An antibody Fv against the bacterial UPF0102 protein FDZ69_08450

This site asks a binder to satisfy charged and greasy surfaces at once. Along one helix, arginines and glutamines that need water or polar partners sit among hydrophobic side chains, with more nonpolar surface on the neighbouring strands and loops. The target is the bacterial UPF0102 protein FDZ69_08450, and the binder is an antibody Fv. All structures and outcomes here are computed, so however plausible, they remain unmeasured.

Target sequence: MTEARLSLGRLGEDLAVRHLEQRGFTILARNHRTPVGELDIVARDRSHLLFIEVKTRRSTAFGVPAEAVGARKQRQIVRAAQWYLASRRFPDLQPRFDVIAVIAGRGEPAVTHIANAFGL

Starting heavy and light chains: VH: DVQLVESGGGLVQPGGSRKLSCAASGFTSRLGATHWVRQAPEMGLEWVAYIYEFFGITYYGDTVKGRFTISRDNPKNTLFLQMTSLRSEDTAMYYCAREELPGPGSIFGMDYWGQGTSVTVSS VL: NIMLTQSPSSLAVSAGERVTMSCKSTQSLLYENLGSSALAWYQQKPGQSPKLLIYWASTRASGVPDRFTGSGSGTDFTLTINSVQPEDLAVYYCHQYYDDPTFGGGTKLEIK

Co-folded model of the target and the binder:
Amino acid sequence: MTEARLSLGRLGEDLAVRHLEQRGFTILARNHRTPVGELDIVARDRSHLLFIEVKTRRSTAFGVPAEAVGARKQRQIVRAAQWYLASRRFPDLQPRFDVIAVIAGRGEPAVTHIANAFGL
Amino acid sequence: DVQLVESGGGLVQPGGSRKLSCAASGFTSRLGATHWVRQAPEMGLEWVAYIYEFFGITYYGDTVKGRFTISRDNPKNTLFLQMTSLRSEDTAMYYCAREELPGPGSIFGMDYWGQGTSVTVSS
Amino acid sequence: NIMLTQSPSSLAVSAGERVTMSCKSTQSLLYENLGSSALAWYQQKPGQSPKLLIYWASTRASGVPDRFTGSGSGTDFTLTINSVQPEDLAVYYCHQYYDDPTFGGGTKLEIK
Repeated sequence: MTEARLSLGRLGEDLAVRHLEQRGFTILARNHRTPVGELDIVARDRSHLLFIEVKTRRSTAFGVPAEAVGARKQRQIVRAAQWYLASRRFPDLQPRFDVIAVIAGRGEPAVTHIANAFGL
Repeated sequence: DVQLVESGGGLVQPGGSRKLSCAASGFTSRLGATHWVRQAPEMGLEWVAYIYEFFGITYYGDTVKGRFTISRDNPKNTLFLQMTSLRSEDTAMYYCAREELPGPGSIFGMDYWGQGTSVTVSS
Repeated sequence: NIMLTQSPSSLAVSAGERVTMSCKSTQSLLYENLGSSALAWYQQKPGQSPKLLIYWASTRASGVPDRFTGSGSGTDFTLTINSVQPEDLAVYYCHQYYDDPTFGGGTKLEIK
């Protein structure tokens, strides 16, 4: 992966974290690695435990919705979330899988937060 | 003591419907996946579907997608497989199987299996 | 879907002999961060449900005799029974859990 691509991914995650913090979420982890996959951001509020996938692009030029997460990637995220929860207890929190799509083009970045992007 | 018991099999006509049950007991973790796996007479194992129990997220094999639906009765700790538009190719022994817990020191793979329930699709 | 091919389809050996059977995947099953491949082996004795033998390619499940050994990584996997016993008569299946689960076609083991 090129240095420019790595820098774009970090910018996208930083913008996603700022978005979450501005809305009262507490960040529990970033880039959390498990043997079965990586979780981009884990966050919480009073009632929910969020597993957030961050998707960053410079453009919306190709017709696939930026927030879409394919079935294979969904399974990977869910398995990583199970691993995260295996040694942690959050008895009052409802788990939720979100997507934050970031478009970091020439102008001001656009941040779209899709709650319950997959799962129940 | 961990146990899975399937029920609801039997003879059904092509195009018909059948609802299988998988009653679970003795499990202490809510972080597991329950699978339906089938085996046609004298054939190998074929994965049908699974649910991540805690998250309620379901996945289906291509051969059953759109025809089979997993649902759950949480008070009874019972998982269901609703089968519709049944075909002769769906004739099989249906097992439920549990992948108990992902995580450090956990077993991956289906470490608990029921005894199976037989479904025969025939005119 | 990820396809698994098992070979041989069947074999017959005498008690005490060493048996090796193969499972090959069309795609790598390796989780590089773990250094392990998402592959399990099951034993199905006649008239019984499958029983988990090996997971993560080489880890024995609880209660499985140490004559059962799993090896391999990535796309090529082997189940070895070092000294076959009469009770090992079964069909052996590999299973991948890297993506949507799939099973191999099975290897039938008979004891002469």

Numbering is sequential along each chain. Binder residues are marked heavy or light, and unmarked residues belong to the target. At the start, the heavy CDR-H2 loop lies across helix residues Val78, Gln82 and Leu85 and strand residues Pro95 and Phe97, while the light chain faces Arg72, Arg75 and Arg79. Each mutant is built on the current lead, the best design so far.

In this binder, heavy proline 102 to valine is predicted to boost binding. The proline, in CDR-H3, rests against Gln82, whereas the valine makes no steady contact, and heavy Pro104 also leaves Trp83. The contacts do not explain the gain, though removing proline's ring may let the loop relax. This mutant becomes the current lead.

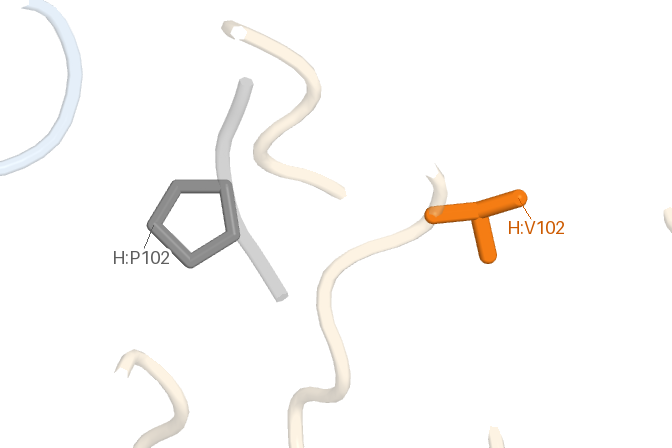
Heavy proline 102 to valine, with the old binder laid onto the new pose, the old side chain gray and the new orange; target residues, blue in these close-ups, are too distant to appear. Throughout, dashed lines are the polar contacts of just the one model drawn; the text follows the consensus of the predictions, so the two can differ.

For heavy tyrosine 52 to glycine, predicted binding deteriorates sharply. The tyrosine covers Val78 and Gln82 from CDR-H2. The mutant yields no reliable pose, so its contacts are unknown, but glycine probably leaves a hole and loosens the loop. The tyrosine stays.

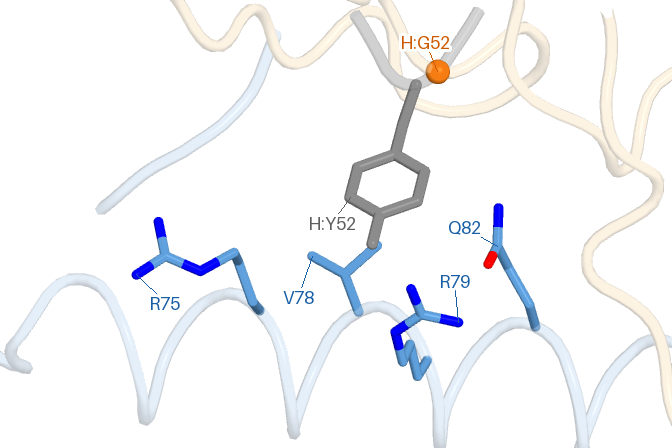
Heavy tyrosine 52 to glycine, with target Arg75, Val78, Arg79 and Gln82.

Were the binder to take on heavy isoleucine 57 to valine and light leucine 34 to phenylalanine, the expected result would be little change in binding. The valine still meets Phe97 and Gly119, and the phenylalanine, in CDR-L1, keeps Pro35 while reaching Trp83. Both positions seem to tolerate a change of hydrophobic size, and neither edit is kept.

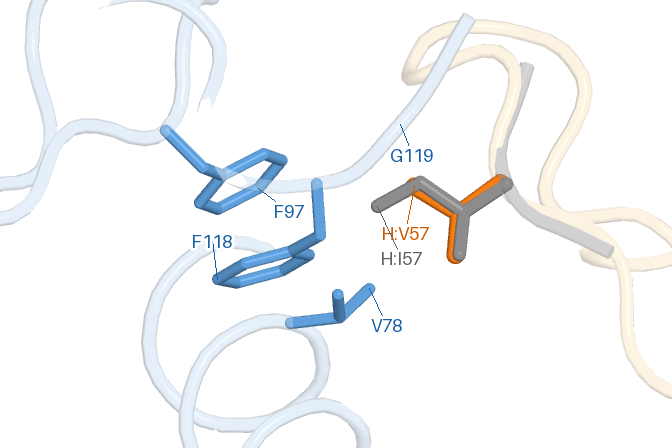
Heavy isoleucine 57 to valine, with target Val78, Phe97, Phe118 and Gly119.

Modelling places heavy phenylalanine 55 to glutamine below the current lead. The ring fills a mostly nonpolar patch formed by Val78, Ala81, Gln82, Leu85, Pro95 and Phe97, of which glutamine retains only Phe97. Heavy Phe54 picks up Gln82 and Phe97, but apparently cannot make up for a polar amide in a greasy spot. The edit is dropped.

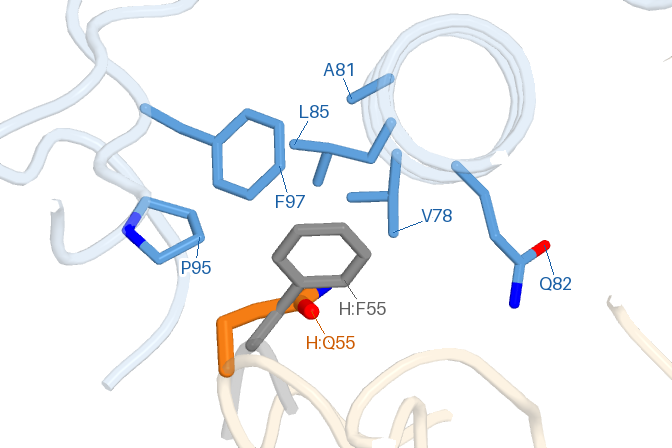
Heavy phenylalanine 55 to glutamine, with target Val78, Ala81, Gln82, Leu85, Pro95 and Phe97.

Together, heavy glycine 32 to tyrosine and heavy isoleucine 107 to threonine reduce predicted binding. The new tyrosine only grazes Gln82, where glycine had no steady contact, and threonine loses the isoleucine's faint touch on Arg79. Such marginal contacts explain little. Either edit might disturb its loop, and both are discarded.

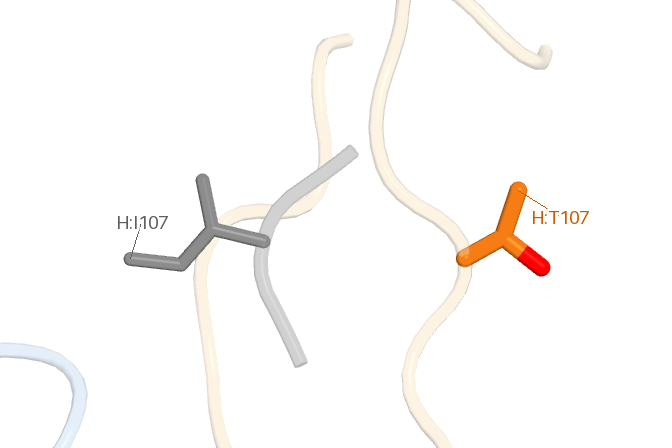
Heavy isoleucine 107 to threonine, with the old binder laid onto the new pose and no target residue near enough to draw.

With heavy leucine 31 to valine, computed binding persists about unchanged. In the current lead, this CDR-H1 leucine leans on Leu85 and its backbone hydrogen-bonds to Gln82. The shorter valine only brushes them, and the salt bridge from light Asp99 to Arg75 also disappears. These losses seem to cost little, but the leucine stays.

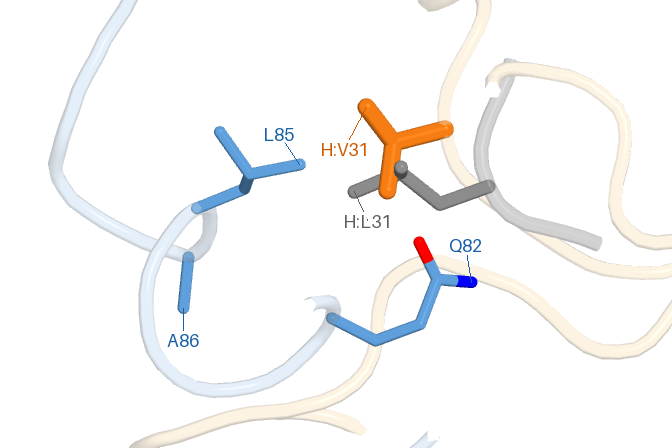
Heavy leucine 31 to valine, with target Gln82, Leu85 and Ala86.

Were heavy leucine 31 to phenylalanine adopted, the predicted result would be weaker binding. The ring preserves both the Leu85 contact and the backbone bond to Gln82. Elsewhere, heavy Tyr59 loses its hydrogen bond to Gln74 and light Asp100 stops leaning on Arg75, but that also happens with valine. The contacts therefore leave the loss unexplained, though bulk may be the trouble. The edit is set aside.

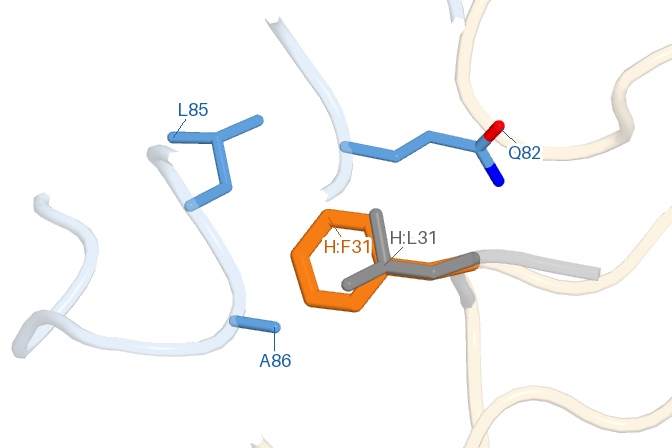
Heavy leucine 31 to phenylalanine, with target Gln82, Leu85 and Ala86.

The prediction puts heavy proline 104 to threonine about level with the current lead. The proline skims Ala86 near the end of the helix, and threonine skims both Ala86 and Trp83. Neither buries much surface, which may explain the indifference. Proline is retained.

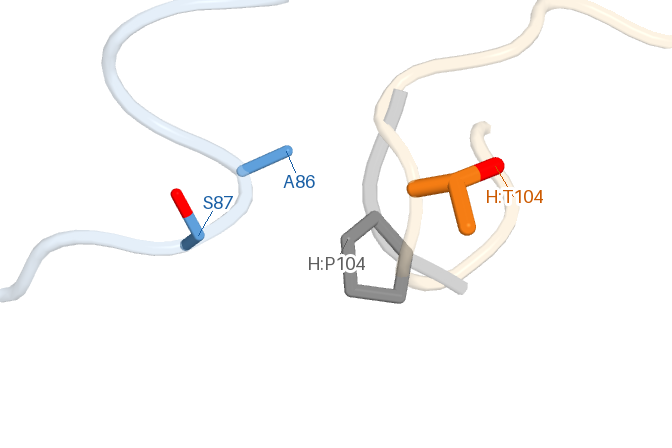
Heavy proline 104 to threonine, with target Ala86 and Ser87.

In this binder, heavy leucine 31 to aspartate with heavy tyrosine 59 to leucine lowers predicted binding. Aspartate keeps the backbone bond to Gln82 but gives up Leu85, a poor neighbour for a charge. The new leucine still meets Arg75 but has no hydroxyl to offer Gln74. Either change could be responsible, and neither goes forward.

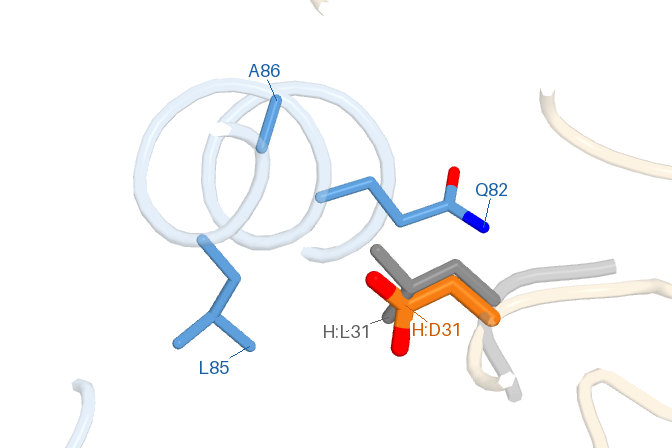
Heavy leucine 31 to aspartate, with target Gln82, Leu85 and Ala86.

For heavy phenylalanine 55 to tyrosine, heavy tyrosine 59 to asparagine and heavy glycine 105 to isoleucine, modelled binding deteriorates. The new tyrosine gains a backbone hydrogen bond with Leu120 but loses Ala81 and Leu85. Asparagine abandons Gln74 and Arg75 and just reaches Ala71, while isoleucine, like the glycine, stays marginal near Trp83. Arg75 trades its salt bridge with light Asp99 for one with heavy Glu99. The interface rearranges too widely to blame one edit, and all are dropped.

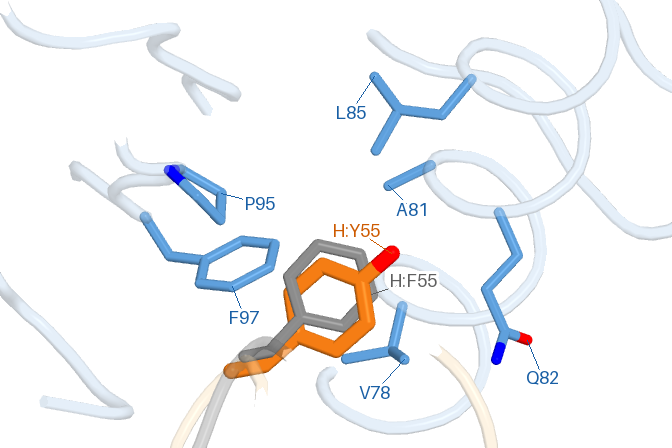
Heavy phenylalanine 55 to tyrosine, with target Val78, Ala81, Gln82, Leu85, Pro95 and Phe97.

Were the binder to acquire heavy tyrosine 52 to methionine, heavy phenylalanine 54 to leucine and light aspartate 99 to glycine, predicted binding would hardly move. Methionine covers Val78 and Gln82 as tyrosine does, suggesting that nonpolar bulk suffices there. Leucine keeps Pro95 but not Leu85. Glycine forfeits the Arg72 contact and the Arg75 salt bridge, perhaps offset by a new hydrogen bond from heavy Tyr50 to Arg75. The current lead stands.

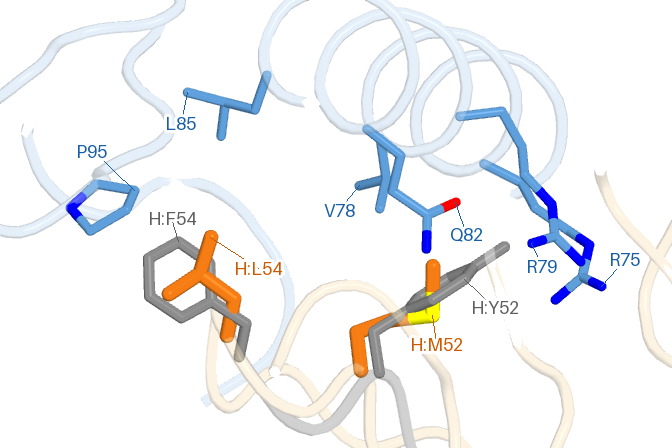
Heavy tyrosine 52 to methionine and heavy phenylalanine 54 to leucine, with target Arg75, Val78, Arg79, Gln82, Leu85 and Pro95.

Modelling places heavy leucine 101 to phenylalanine above the current lead. The leucine hardly reaches Gln82, whereas the ring settles against both Gln82 and Trp83. Heavy Pro104 also returns to Trp83, and heavy Tyr50 hydrogen-bonds to Arg75 as heavy Tyr59 slips off it. A broad aromatic face probably suits the tryptophan's flat indole, and this edit is carried forward.

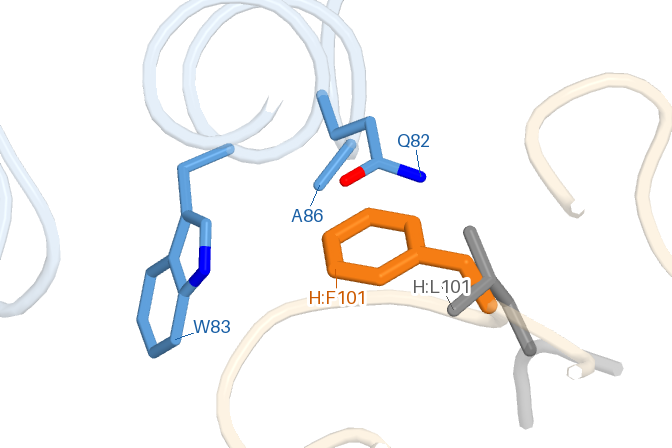
Heavy leucine 101 to phenylalanine, with target Gln82, Trp83 and Ala86.

Combining heavy tyrosine 52 to phenylalanine, heavy phenylalanine 55 to leucine and light aspartate 100 to serine boosts predicted binding. Heavy Phe52 adds Arg79 to the Val78 contact, and heavy Glu99 forms a salt bridge with Arg79 as light Tyr31 loses its hydrogen bond there. Meanwhile, the leucine holds only Pro95 and Phe97, and serine gives up a salt bridge with Arg75. Better engagement of Arg79 may outweigh those losses, but no single edit can be credited. All three enter the current lead.

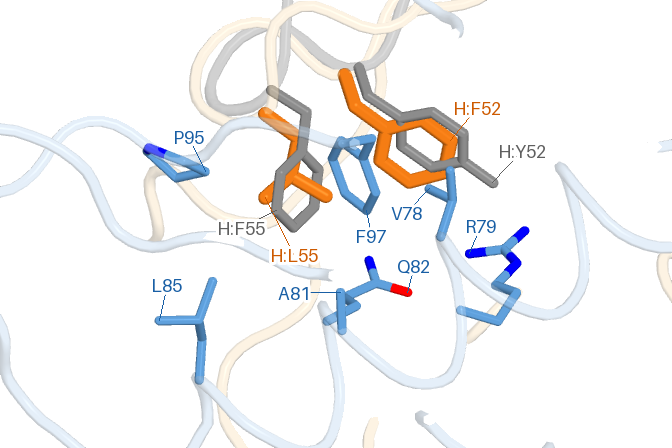
Heavy phenylalanine 55 to leucine and heavy tyrosine 52 to phenylalanine, with target Val78, Arg79, Ala81, Gln82, Leu85, Pro95 and Phe97.

With light leucine 34 to isoleucine, expected binding stays much the same. Isoleucine keeps Pro35 but loses the Trp83 contact that leucine now makes. As with the earlier phenylalanine, the exact hydrophobic shape seems unimportant here, and leucine remains.

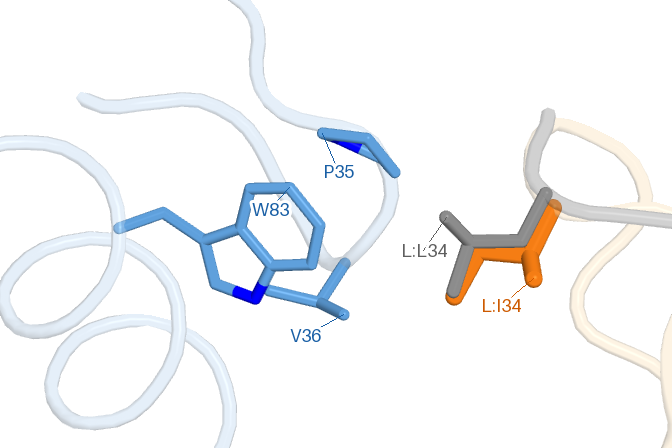
Light leucine 34 to isoleucine, with target Pro35, Val36 and Trp83.

Were the binder to take on heavy leucine 55 to phenylalanine and heavy phenylalanine 108 to tyrosine, the predicted result would be improved binding. The restored ring regains Val78, Ala81, Gln82 and Leu85. The tyrosine, in CDR-H3, keeps the Arg79 contact and adds a hydrogen bond to Trp83, which phenylalanine cannot make. Heavy Arg30 also bonds to the Leu85 backbone. Both edits plausibly help, though their shares are unknown, and both are kept.

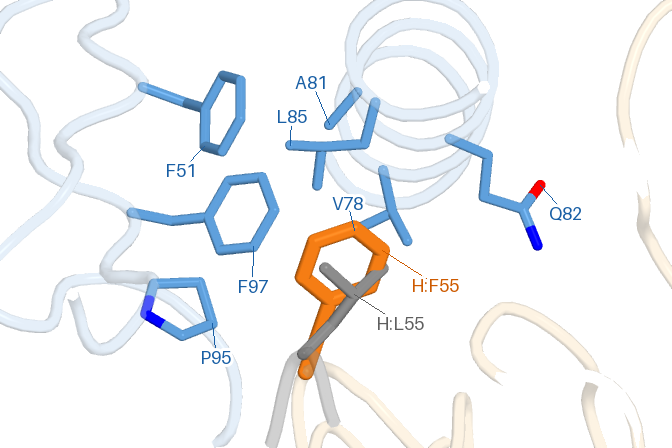
Heavy leucine 55 to phenylalanine, with target Phe51, Val78, Ala81, Gln82, Leu85, Pro95 and Phe97.

The prediction sets heavy tyrosine 59 to lysine with heavy tyrosine 108 to tryptophan roughly level with the current lead. Lysine leaves Gln74 and Arg75 for Ala71. Tryptophan keeps Arg79 and exchanges the Trp83 hydrogen bond for contact with Val36. Gains and losses may cancel, so neither tyrosine appears indispensable, but both stay.

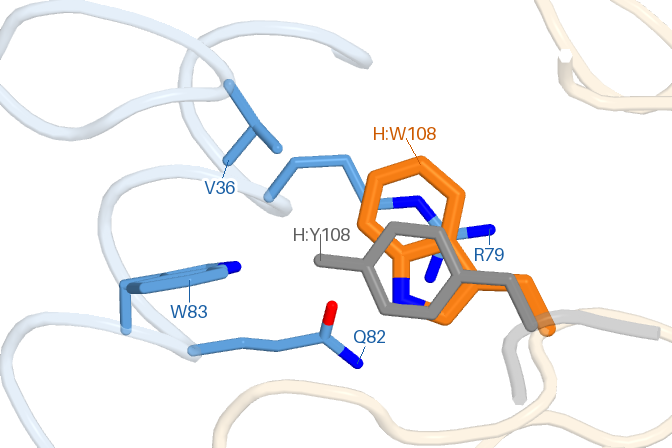
Heavy tyrosine 108 to tryptophan, with target Val36, Arg79, Gln82 and Trp83.

In this binder, light tyrosine 31 to phenylalanine does not appreciably alter predicted binding. Both rings lie against Val36. The tyrosine's hydrogen bond to Arg79 is already gone, so its hydroxyl presumably has little to do. The edit is not kept.

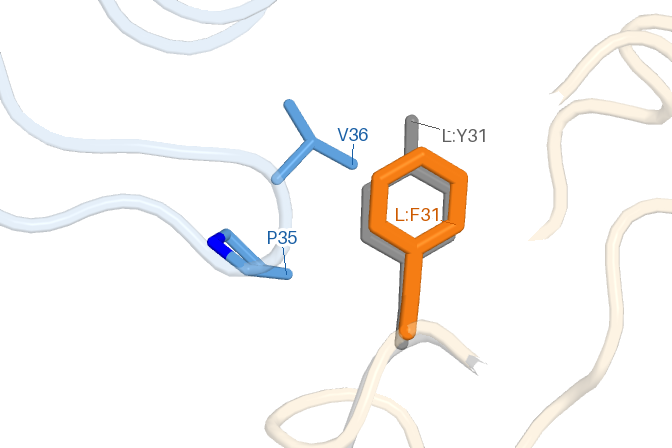
Light tyrosine 31 to phenylalanine, with target Pro35 and Val36.

The best design overall is the mutant that restores heavy Phe55 and introduces heavy Tyr108. It also carries heavy Phe52, heavy Phe101, heavy Val102 and light Ser100. Its predicted binding is far better than the start's, and its interface is modelled with confidence.

Final heavy and light chains: VH: DVQLVESGGGLVQPGGSRKLSCAASGFTSRLGATHWVRQAPEMGLEWVAYIFEFFGITYYGDTVKGRFTISRDNPKNTLFLQMTSLRSEDTAMYYCAREEFVGPGSIYGMDYWGQGTSVTVSS VL: NIMLTQSPSSLAVSAGERVTMSCKSTQSLLYENLGSSALAWYQQKPGQSPKLLIYWASTRASGVPDRFTGSGSGTDFTLTINSVQPEDLAVYYCHQYYDSPTFGGGTKLEIK

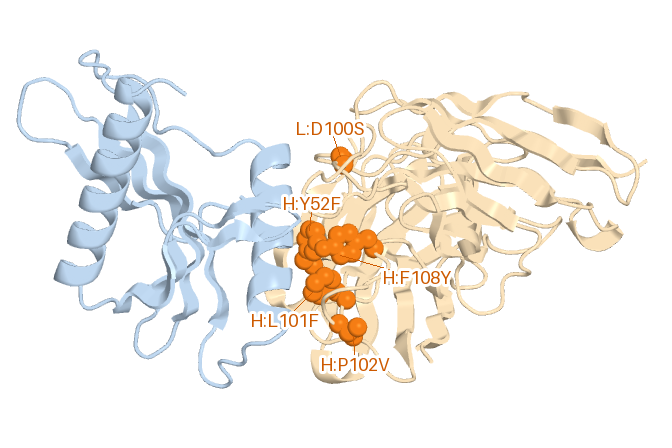
The whole final complex, with the target pale blue, the binder pale orange and side chains that differ from the start as orange spheres.

For this target, the predictions favor nonpolar bulk along the helix and the adjoining strands. Heavy 55 is best served by phenylalanine, spanning from Val78 and Leu85 to Pro95 and Phe97, although leucine is workable alongside other edits. Heavy 52 wants a large side chain over Val78 and Gln82. Around Trp83, the favored arrangement is phenylalanine at heavy 101, valine rather than proline at heavy 102, and tyrosine or perhaps tryptophan at heavy 108, against Arg79.

The arginines pair with heavy Glu99 and light Asp99 in the final model, but individual salt bridges to Arg75 appear negotiable. Heavy 31 suits a modest aliphatic residue, while heavy 57, light 31 and light 34 tolerate conservative hydrophobic swaps. The predictions argue against glycine at heavy 52, glutamine at heavy 55 and phenylalanine at heavy 31, and less certainly against tyrosine at heavy 55 or aspartate at heavy 31, which appear only alongside other edits.